Target, an ester cyclase from the Bacteroidota/Chlorobiota group: MNKESFLREFMEEVWNEKNFDKIEKYIHNQYTIHLDPGDLWEGKTLSRLEFKNRMELGSFGPFPDMNFEITSAIEDENYVAVTWILTGTNFGKIGEHPPTKKAINTKGITIYHFKDNLINGHTQIFDRKIVMKQLGFI

Starting antibody Fv (heavy chain H:, light chain L:, target residues unprefixed, each chain numbered sequentially): VH: QVQLVQSGAEVKKPGASVKVSCKAFGYTFILSSIHWVRQAPGQGLEWVGWINPLTGRTNYAQKFQGRVTMTRDTSISTAYMELSRLRSDDTAVYYCARRKKGDPGNIIWGQGTMVTVSS VL: DIQMTQSPSSVSASVGDRVTIACRASESILKWLNWYQQRPGKAPQLLIYAASRLKSGVPSRFSGSGSGTDFTLTINSLQPEDFATYYCQQILDYPYTFGGGTKLEIK

Predicted starting complex, target first:
Amino acid sequence: MNKESFLREFMEEVWNEKNFDKIEKYIHNQYTIHLDPGDLWEGKTLSRLEFKNRMELGSFGPFPDMNFEITSAIEDENYVAVTWILTGTNFGKIGEHPPTKKAINTKGITIYHFKDNLINGHTQIFDRKIVMKQLGFI
Amino acid sequence: QVQLVQSGAEVKKPGASVKVSCKAFGYTFILSSIHWVRQAPGQGLEWVGWINPLTGRTNYAQKFQGRVTMTRDTSISTAYMELSRLRSDDTAVYYCARRKKGDPGNIIWGQGTMVTVSS
Amino acid sequence: DIQMTQSPSSVSASVGDRVTIACRASESILKWLNWYQQRPGKAPQLLIYAASRLKSGVPSRFSGSGSGTDFTLTINSLQPEDFATYYCQQILDYPYTFGGGTKLEIK
């Protein structure tokens, strides 16, 4: 399985289907968030458990129906770069904000880093202000 | 009160198609995945495939690729499995099962639909 | 495809007995294994997920263990309602294959 197919499977199985315990199949035991402005873990290296907790608490909790659609992908030796669309409905709390029940639809770009044929980090940009505007916080 | 109710038994001739329905009650349909599993008389369980009701994306066991189509209608919380070019060895009870997303211990099964393929 | 081999294919036992059912995967499935119970004429029901986690409401006489390729289901102190067919299923990779089943019969 090439790295693009492996990444697409990871996105569907773990992010879209919420099989968070399958992280061990896809994620290296050290995962570095090299760039992700606004993410609490930016510049840090996470364990598999910390990565799982980040996904569950930060994404699934607020947006139980969240879905990533990969719109383009480019594979290189140790990288897969993707563009994506993220959709979801705010059915859960975001920090101190109660659920808004408003929909989000936003786009982003992620470069996934690979080591030992596992995903070991990312470099990500998306406009978090668009999400805040869609939720009515700004 | 969570429940999956499947369509009734079907008798088909070889070469025909069958479409089994699976209507969901008591939960948010798009927050669960729907799997299809079959069991020939006196035999074990065989996974057929699954559908994500939110997006309509599917994954089929290779054995069924090209003959099975899984769909859904979210407005009536119903999943469908269609199997074409039926053979006598497709005779089985066909089950739908839903797995709550994010909760691996939360699996509910439909009652099953007997499909008999005979000439 | 990941092949799942159950043993034994059938077992006869008495009420009160301890029974162990084995399931082996053709390659490592980590802990991504479910156990199901199927009574005659009924749909399967989940007993254990993630190799060792009991589904809510399942009696504590059921237990699961193992990781990698070798897994067991243990039933302590069999009850009359436990006479059924048991299936393992791996849910690591597509297709999500089942074991061949183990029929547990009254002696």
């Amino acid at each position: 399985m090439n790295k693009e197919s492996f990444l697409r499977e990871f996105m569907e199985e773990v992010w879209n289907e919420k099989n968070f315990d399958k992280i061990e199949k896809y994620i290296h035991n050290q995962y570095t968030i090299h760039l992700d402005p606004g993410d609490l873990w930016e510049g840090k290296t996470l364990s598999r458990l910390e990565f799982k907790n980040r996904m569950e608490l930060g994404s699934f909790g607020p947006f139980p129906d969240m879905n990533f659609e990969i719109t383009s992908a480019i594979e290189d030796e140790n990288y897969v770069a993707v563009t994506w669309i993220l959709t979801g409905t705010n059915f859960g709390k975001i920090g101190e904000h109660p659920p808004t029940k408003k929909a989000i639809n936003t786009k982003g770009i992620t470069i996934y880093h690979f080591k030992d044929n596992l995903i070991n980090g990312h470099t990500q940009i998306f406009d978090r202000k668009i999400v805040m505007k869609q939720l009515g916080f700004i | 009160q969570v429940q999956l109710v499947q369509s009734g038994a079907e008798v088909k001739k070889p070469g025909a198609s069958v479409k089994v329905s699976c209507k969901a009650f008591g939960y948010t349909f798009i927050l669960s995945s729907i799997h299809w599993v079959r069991q020939a008389p006196g035999q074990g369980l065989e996974w057929v495939g699954w559908i994500n009701p939110l997006t309509g994306r599917t994954n089929y066991a290779q054995k069924f690729q090209g003959r099975v189509t899984m769909t859904r209608d979210t407005s009536i919380s119903t999943a469908y499995m269609e199997l074409s070019r039926l053979r006598s060895d497709d005779t089985a009870v066909y089950y739908c099962a839903r797995r709550k997303k994010g909760d691996p211990g939360n699996i509910i099964w439909g009652q099953g639909t007997m499909v008999t393929v005979s000439s | 495809d990941i092949q799942m081999t159950q043993s034994p294919s059938s077992v006869s036992a008495s009420v009160g007995d301890r029974v162990t059912i084995a399931c082996r995967a053709s390659e490592s499935i980590l802990k991504w294994l479910n156990w199901y119970q199927q009574r005659p004429g009924k749909a399967p029901q989940l007993l254990i997920y993630a190799a060792s986690r009991l589904k809510s409401g399942v009696p504590s006489r059921f237990s699961g263990s193992g990781s990698g390729t070798d897994f067991t289901l243990t039933i302590n102190s069999l009850q009359p309602e436990d006479f059924a067919t048991y299936y393992c299923q791996q849910i690591l990779d597509y297709p999500y294959t089942f074991g061949g089943g183990t029929k547990l019969e009254i002696k």

All structures, and the effect of each change on binding, were computed rather than measured.

Round 1 introduced L:Leu92→Phe in CDR-L3, where the leucine lay against Lys25 and hydrogen-bonded to it through the main chain. The variant ranked better and became the working design. Phenylalanine kept both interactions, and its ring may have offered a broader surface to the aliphatic part of the lysine.

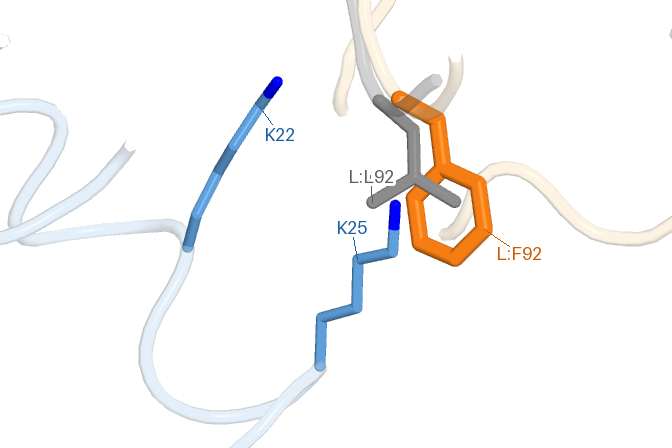
L:Leu92→Phe beside Lys22 and Lys25, with the old side chain gray, the new one orange and target residues blue. Throughout, dashed lines are the polar contacts of just the one model drawn; the discussion ignores those that don't recur across predictions.

Round 2 combined H:Ser33→Glu, H:Asn52→Gln and L:Asp93→Glu. The serine had grazed Glu17, the asparagine had lightly touched Glu12, Glu17 and Asn67, and the aspartate had formed a salt bridge with Lys25 close to Glu9. Predicted binding was far weaker. The complex could not be modelled with confidence; added negative charge near Glu17 was a plausible cause, but no single change could be blamed.

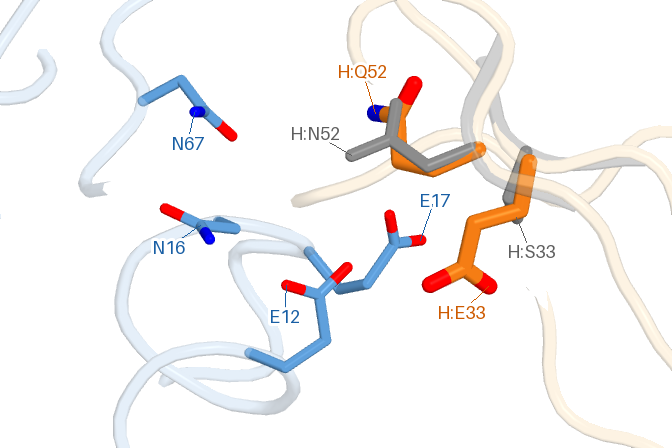
H:Asn52→Gln and H:Ser33→Glu, superimposed on the earlier pose, with Glu12, Asn16, Glu17 and Asn67.

Round 3 tested H:Asn52→Arg alone, at the CDR-H2 position loosely bordering Glu12, Glu17 and Asn67. The modelled interface improved, and the change was kept. Arginine formed salt bridges with Glu12, Glu13 and Glu17, while H:Lys101 lost its bridge to Glu17 and H:Gly102 gained a backbone hydrogen bond to that residue. A long side chain ending in a charged group with several hydrogen-bond donors probably suited this acidic helix.

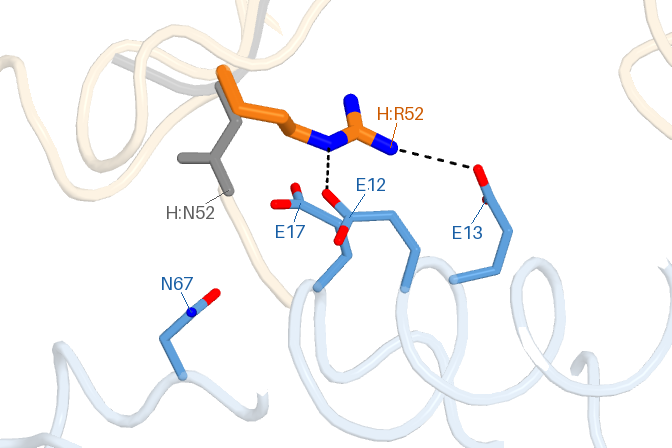
H:Asn52→Arg with Glu12, Glu13, Glu17 and Asn67.

Round 4 brought together H:Lys101→His, L:Trp32→Gln and L:Tyr94→Lys. The lysine had contacted Glu17, Lys18 and the Asn16 backbone, the tryptophan had covered Asp21 and Lys22, and the tyrosine had touched Glu9 and hydrogen-bonded to Glu13. This variant was expected to be a stronger binder, and all three changes were carried forward. H:His101 rested on Glu17, L:Gln32 bonded to the Asp21 backbone while staying against Lys22, and L:Lys94 only brushed Glu13. Glu17 gained hydrogen bonds from H:Ser33 and H:Trp50, as H:Arg52 gave up its bridges to Glu13 and Glu17. The benefit may have come from this rearranged polar network, but could not be assigned to one change.

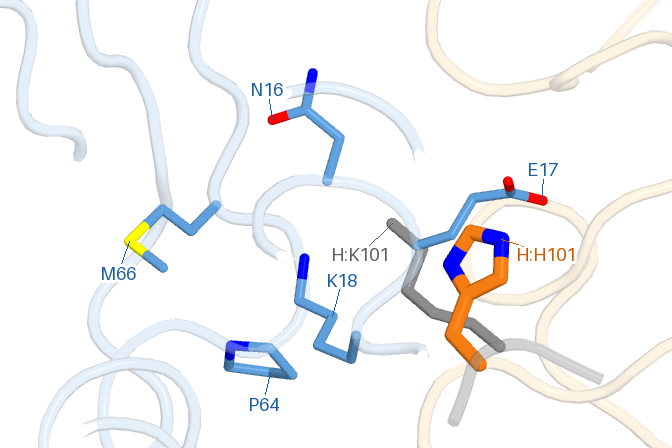
H:Lys101→His with Asn16, Glu17, Lys18, Pro64 and Met66.

In round 5, L:Ile91→Thr altered a CDR-L3 residue whose backbone hydrogen-bonded to Lys22. Predicted binding was essentially unchanged, and isoleucine was retained. Threonine made the same bond, suggesting that the main chain mattered more here than the choice between these two branched side chains.

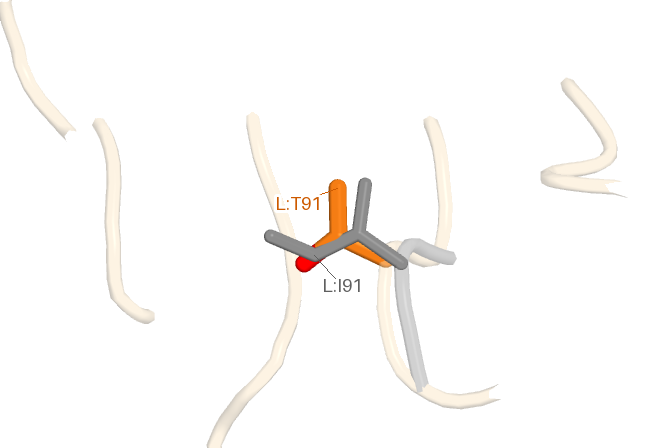
L:Ile91→Thr, with no target residue near enough to be drawn.

Round 6 made the change L:Asp93→Tyr at the salt-bridge partner of Lys25. The variant ranked far worse. Tyrosine made only glancing contact with Met1, Glu9 and Lys25, and the hydrogen bonds from H:Trp50 and H:Gly102 to Glu17 disappeared. Loss of the charge pair, which a neutral ring cannot replace, was the likeliest explanation.

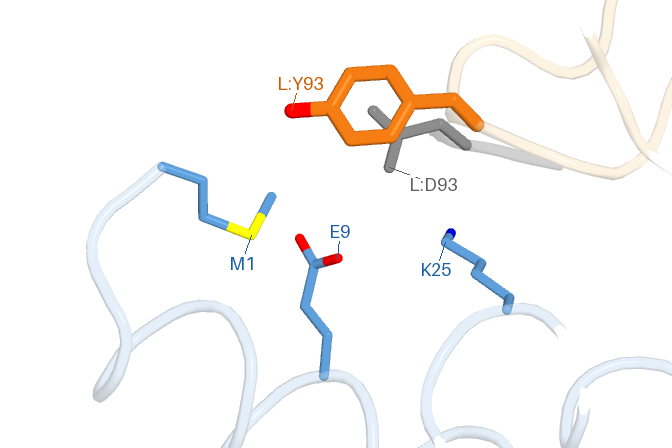
L:Asp93→Tyr with Met1, Glu9 and Lys25.

Round 7 examined H:Arg99→Tyr in CDR-H3, where the arginine just reached Asn19. The modelled interface deteriorated. Tyrosine found no stable partner on the target, although H:Arg52 gained a bond to the Asn16 backbone. The contacts explained little, but removing a positive charge near an acidic surface may have contributed.

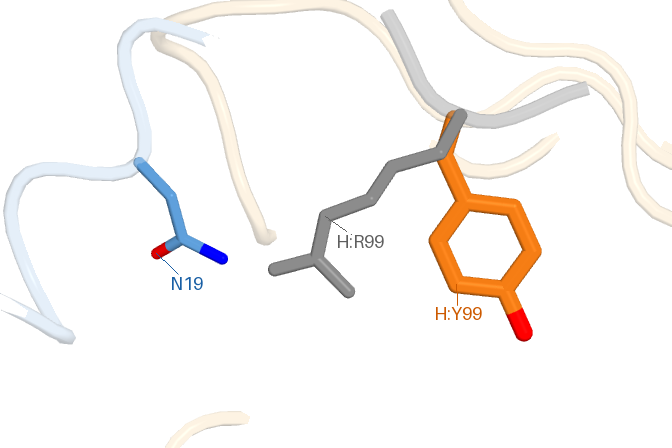
H:Arg99→Tyr beside Asn19.

In round 8, H:Gly102→Tyr replaced a CDR-H3 glycine that hydrogen-bonded, backbone to backbone, with Glu17 and Lys18. A much weaker binder was predicted. The ring lay against Lys18 and Phe20, but the main-chain bonds were gone, as were those from H:Ser33 and H:Trp50 to Glu17. Glycine probably allowed a close approach that a bulky side chain prevented.

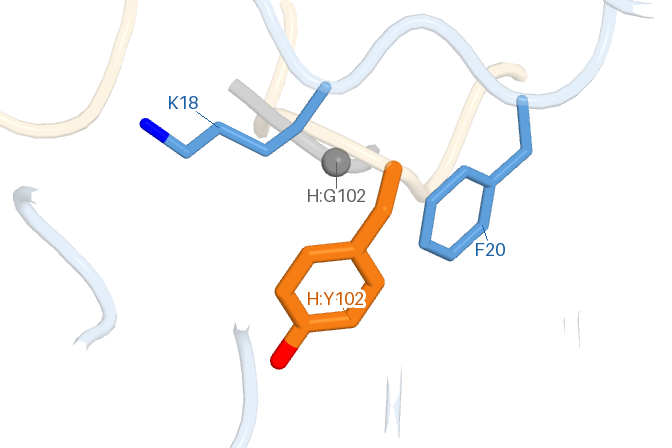
H:Gly102→Tyr with Lys18 and Phe20.

Round 9 returned to the arginine at the edge of Asn19 with H:Arg99→Lys. The variant ranked about level with the working design and was not adopted. Lysine touched Asn19 just as lightly. Together with the tyrosine result, this suggested that a flexible, positively charged side chain was useful here even without a firm contact.

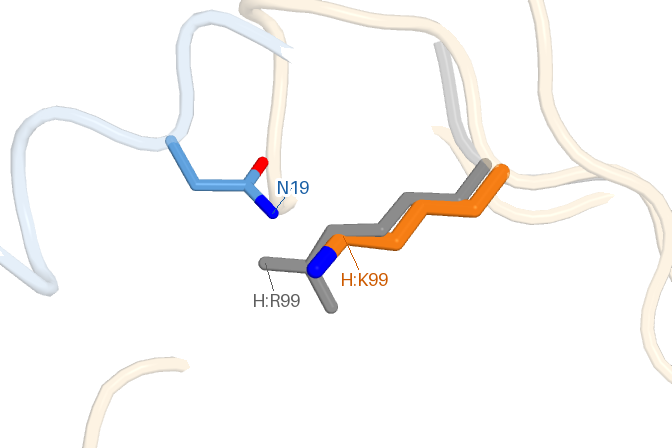
H:Arg99→Lys beside Asn19.

Round 10 tested H:Arg52→Lys. In the working design, this arginine lay along Glu12 and Asn16, formed a salt bridge with Glu12 and hydrogen-bonded to Asn67. Predicted binding was weaker. Lysine paired with Glu12 and Glu17 but lacked the Asn16 and Asn67 contacts, and Glu17 lost its bonds to H:Ser33 and H:Trp50. Charge alone thus seemed insufficient without the flat guanidinium group, which can engage several partners at once.

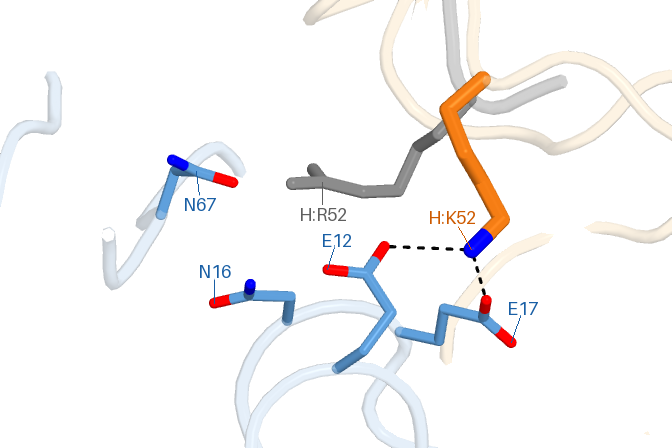
H:Arg52→Lys with Glu12, Asn16, Glu17 and Asn67.

Round 11 placed a shorter side chain at the same junction of Glu12, Asn16 and Asn67, through H:Arg52→His. The variant ranked worse. Histidine merely skimmed those residues and Glu17, presumably because it lacked both the reach and the dependable positive charge of arginine.

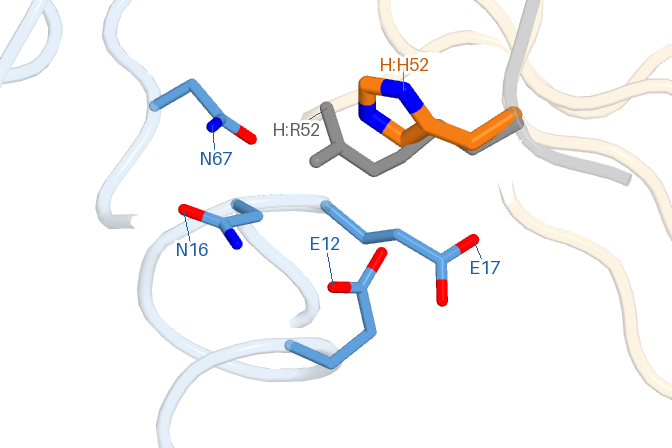
H:Arg52→His with Glu12, Asn16, Glu17 and Asn67.

Round 12 combined H:Arg52→Asn, H:Arg57→His and L:Tyr96→Asp. Both arginines had formed salt bridges with Glu12, and the tyrosine had hydrogen-bonded to Glu13 and Lys22. The result was expected to be a far weaker binder. No reliable pose emerged, so new contacts could not be assessed. Removing two positive charges and adding a negative one probably suited the acidic helix poorly, although the separate effects were unresolved.

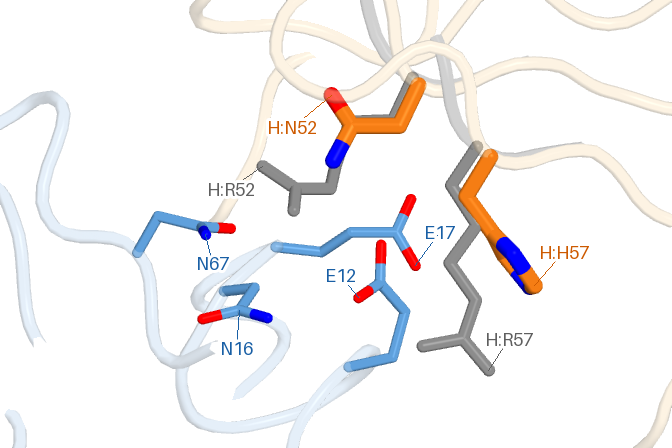
H:Arg52→Asn and H:Arg57→His, superimposed on the earlier pose, with Glu12, Asn16, Glu17 and Asn67.

Round 13 comprised H:Leu31→Phe, H:Leu54→Ile and H:His101→Tyr. H:Leu31 had rested on the target loop at Pro64 and Asp65, H:Leu54 on Asp65, and the histidine on Glu17. The modelled interface deteriorated sharply. Phenylalanine additionally reached Phe91 and tyrosine reached Lys18, whereas isoleucine nearly lost Asp65, and Glu17 lost its bonds to H:Ser33 and H:Gly102. The larger rings may have displaced these polar contacts, but no change was tested alone.

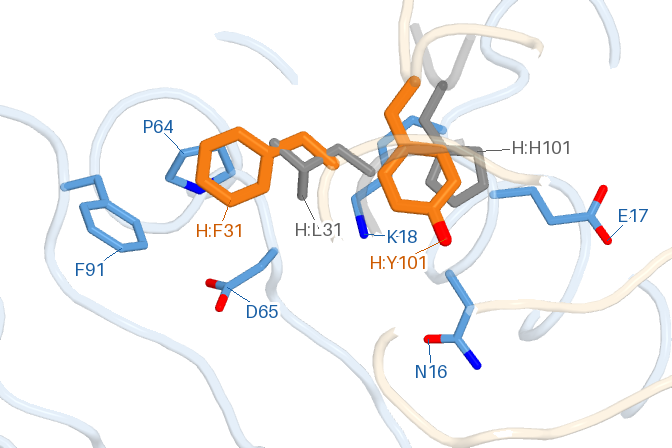
H:His101→Tyr and H:Leu31→Phe with Glu17, Lys18, Pro64, Asp65 and Phe91.

Round 14 joined H:His101→Ile, L:Ile91→Thr and L:Lys94→Tyr, at positions that respectively lay against Glu17, bonded to Lys22 and grazed Glu13. Predicted binding weakened. H:Ile101 touched Glu17 and Lys18, L:Thr91 kept the backbone bond, and L:Tyr94 hydrogen-bonded to Glu13. Glu17 exchanged its contacts with H:Trp50 for a salt bridge to H:Arg52. Because threonine had been neutral by itself, one or both of the other changes were more likely responsible.

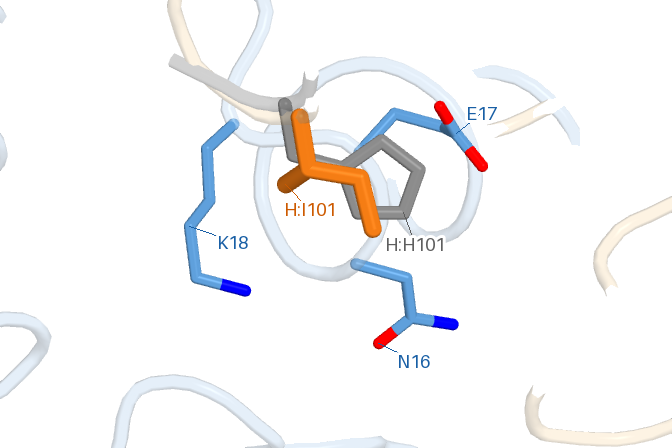
H:His101→Ile with Asn16, Glu17 and Lys18.

Round 15 introduced H:Thr55→Asp, L:Lys94→Val and L:Tyr96→Ser. The threonine and lysine had made marginal contact with Asn67 and Glu13, respectively, while the tyrosine had linked Glu13 and Lys22. The variant ranked far worse. It could not be placed confidently on the target. As in round 12, L:Tyr96 had been removed and the binder made more negative, and either could have contributed.

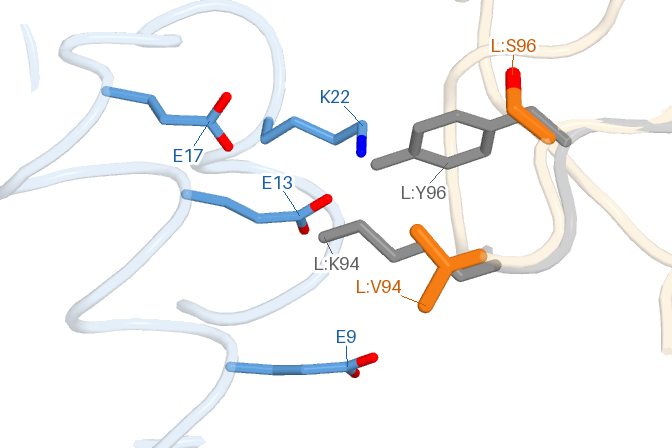
L:Tyr96→Ser and L:Lys94→Val, superimposed on the earlier pose, with Glu9, Glu13, Glu17 and Lys22.

In round 16, H:Arg52→Tyr put an aromatic ring where the arginine had engaged Glu12, Asn16 and Asn67. Predicted binding fell steeply. Tyrosine sat against Asn16 and hydrogen-bonded to its backbone and to Lys18, but this position no longer bridged to Glu12, and H:Ser33 and H:Trp50 lost their bonds to Glu17. The new interactions, including a salt bridge from H:Arg99 to Asp21, apparently did not compensate.

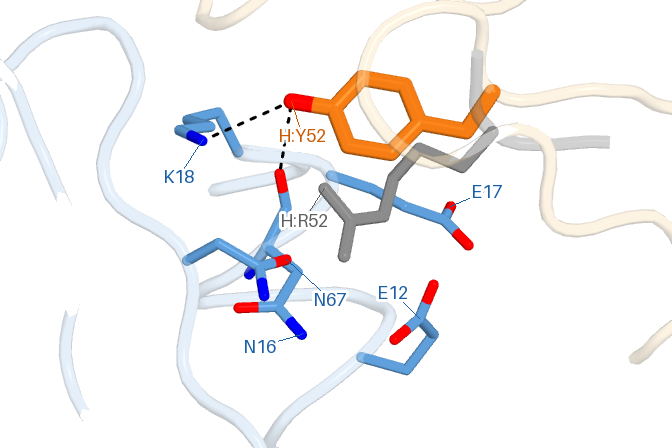
H:Arg52→Tyr with Glu12, Asn16, Glu17, Lys18 and Asn67.

Round 17 tested H:Ser33→Asn in CDR-H1, where the serine hydrogen-bonded to Glu17. The variant was expected to be a weaker binder. Asparagine preserved that bond, but those from H:Trp50 and H:Gly102 to Glu17 were lost, suggesting that even a modestly larger side chain disturbed the arrangement around this glutamate.

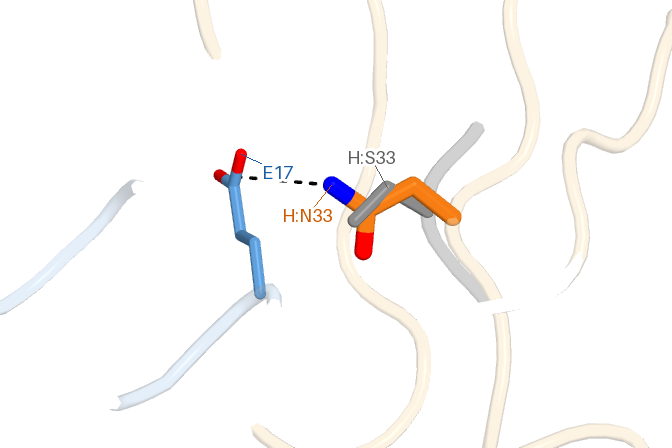
H:Ser33→Asn beside Glu17.

The best design overall was the working design from round 4, carrying H:Asn52→Arg, H:Lys101→His, L:Trp32→Gln, L:Leu92→Phe and L:Tyr94→Lys. It ranked far better than the starting Fv, and its interface was predicted with confidence.

Final sequence: VH: QVQLVQSGAEVKKPGASVKVSCKAFGYTFILSSIHWVRQAPGQGLEWVGWIRPLTGRTNYAQKFQGRVTMTRDTSISTAYMELSRLRSDDTAVYYCARRKHGDPGNIIWGQGTMVTVSS VL: DIQMTQSPSSVSASVGDRVTIACRASESILKQLNWYQQRPGKAPQLLIYAASRLKSGVPSRFSGSGSGTDFTLTINSLQPEDFATYYCQQIFDKPYTFGGGTKLEIK

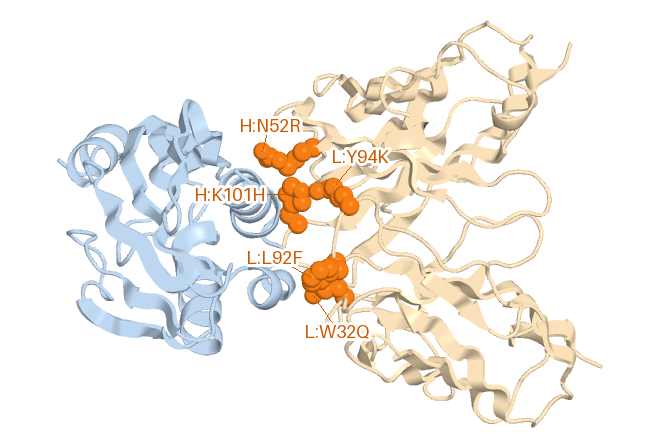
The final complex, with the target pale blue, the binder pale orange and side chains that differ from the start as orange spheres.

Taken together, the predictions favored a binder that matched the charges along the target's largely helical stretch from Glu12 to Lys25. On the acidic side, they preferred arginine at H:52 over asparagine, lysine, histidine or tyrosine, with H:Arg57 also pairing with Glu12. Around Glu17, they favored a small hydrogen-bond donor at H:33 and glycine at H:102, alongside H:Trp50 and H:His101. Lys25 was best served by aspartate at L:93 and phenylalanine at L:92. L:Tyr96 spanned Glu13 and Lys22, L:Gln32 met Asp21 and Lys22, and leucines at H:31 and H:54 covered the Pro64–Asp65 loop, although these positions, like H:101, were varied only in combination. H:99 accepted either arginine or lysine, and L:91 either isoleucine or threonine.

The predictions disfavored combinations that made the binder more negative, as well as tyrosine in place of the charged residues at H:52, H:99 and L:93 or the glycine at H:102. Extra contacts gained at the expense of the hydrogen bonds surrounding Glu17 consistently accompanied weaker predicted binding.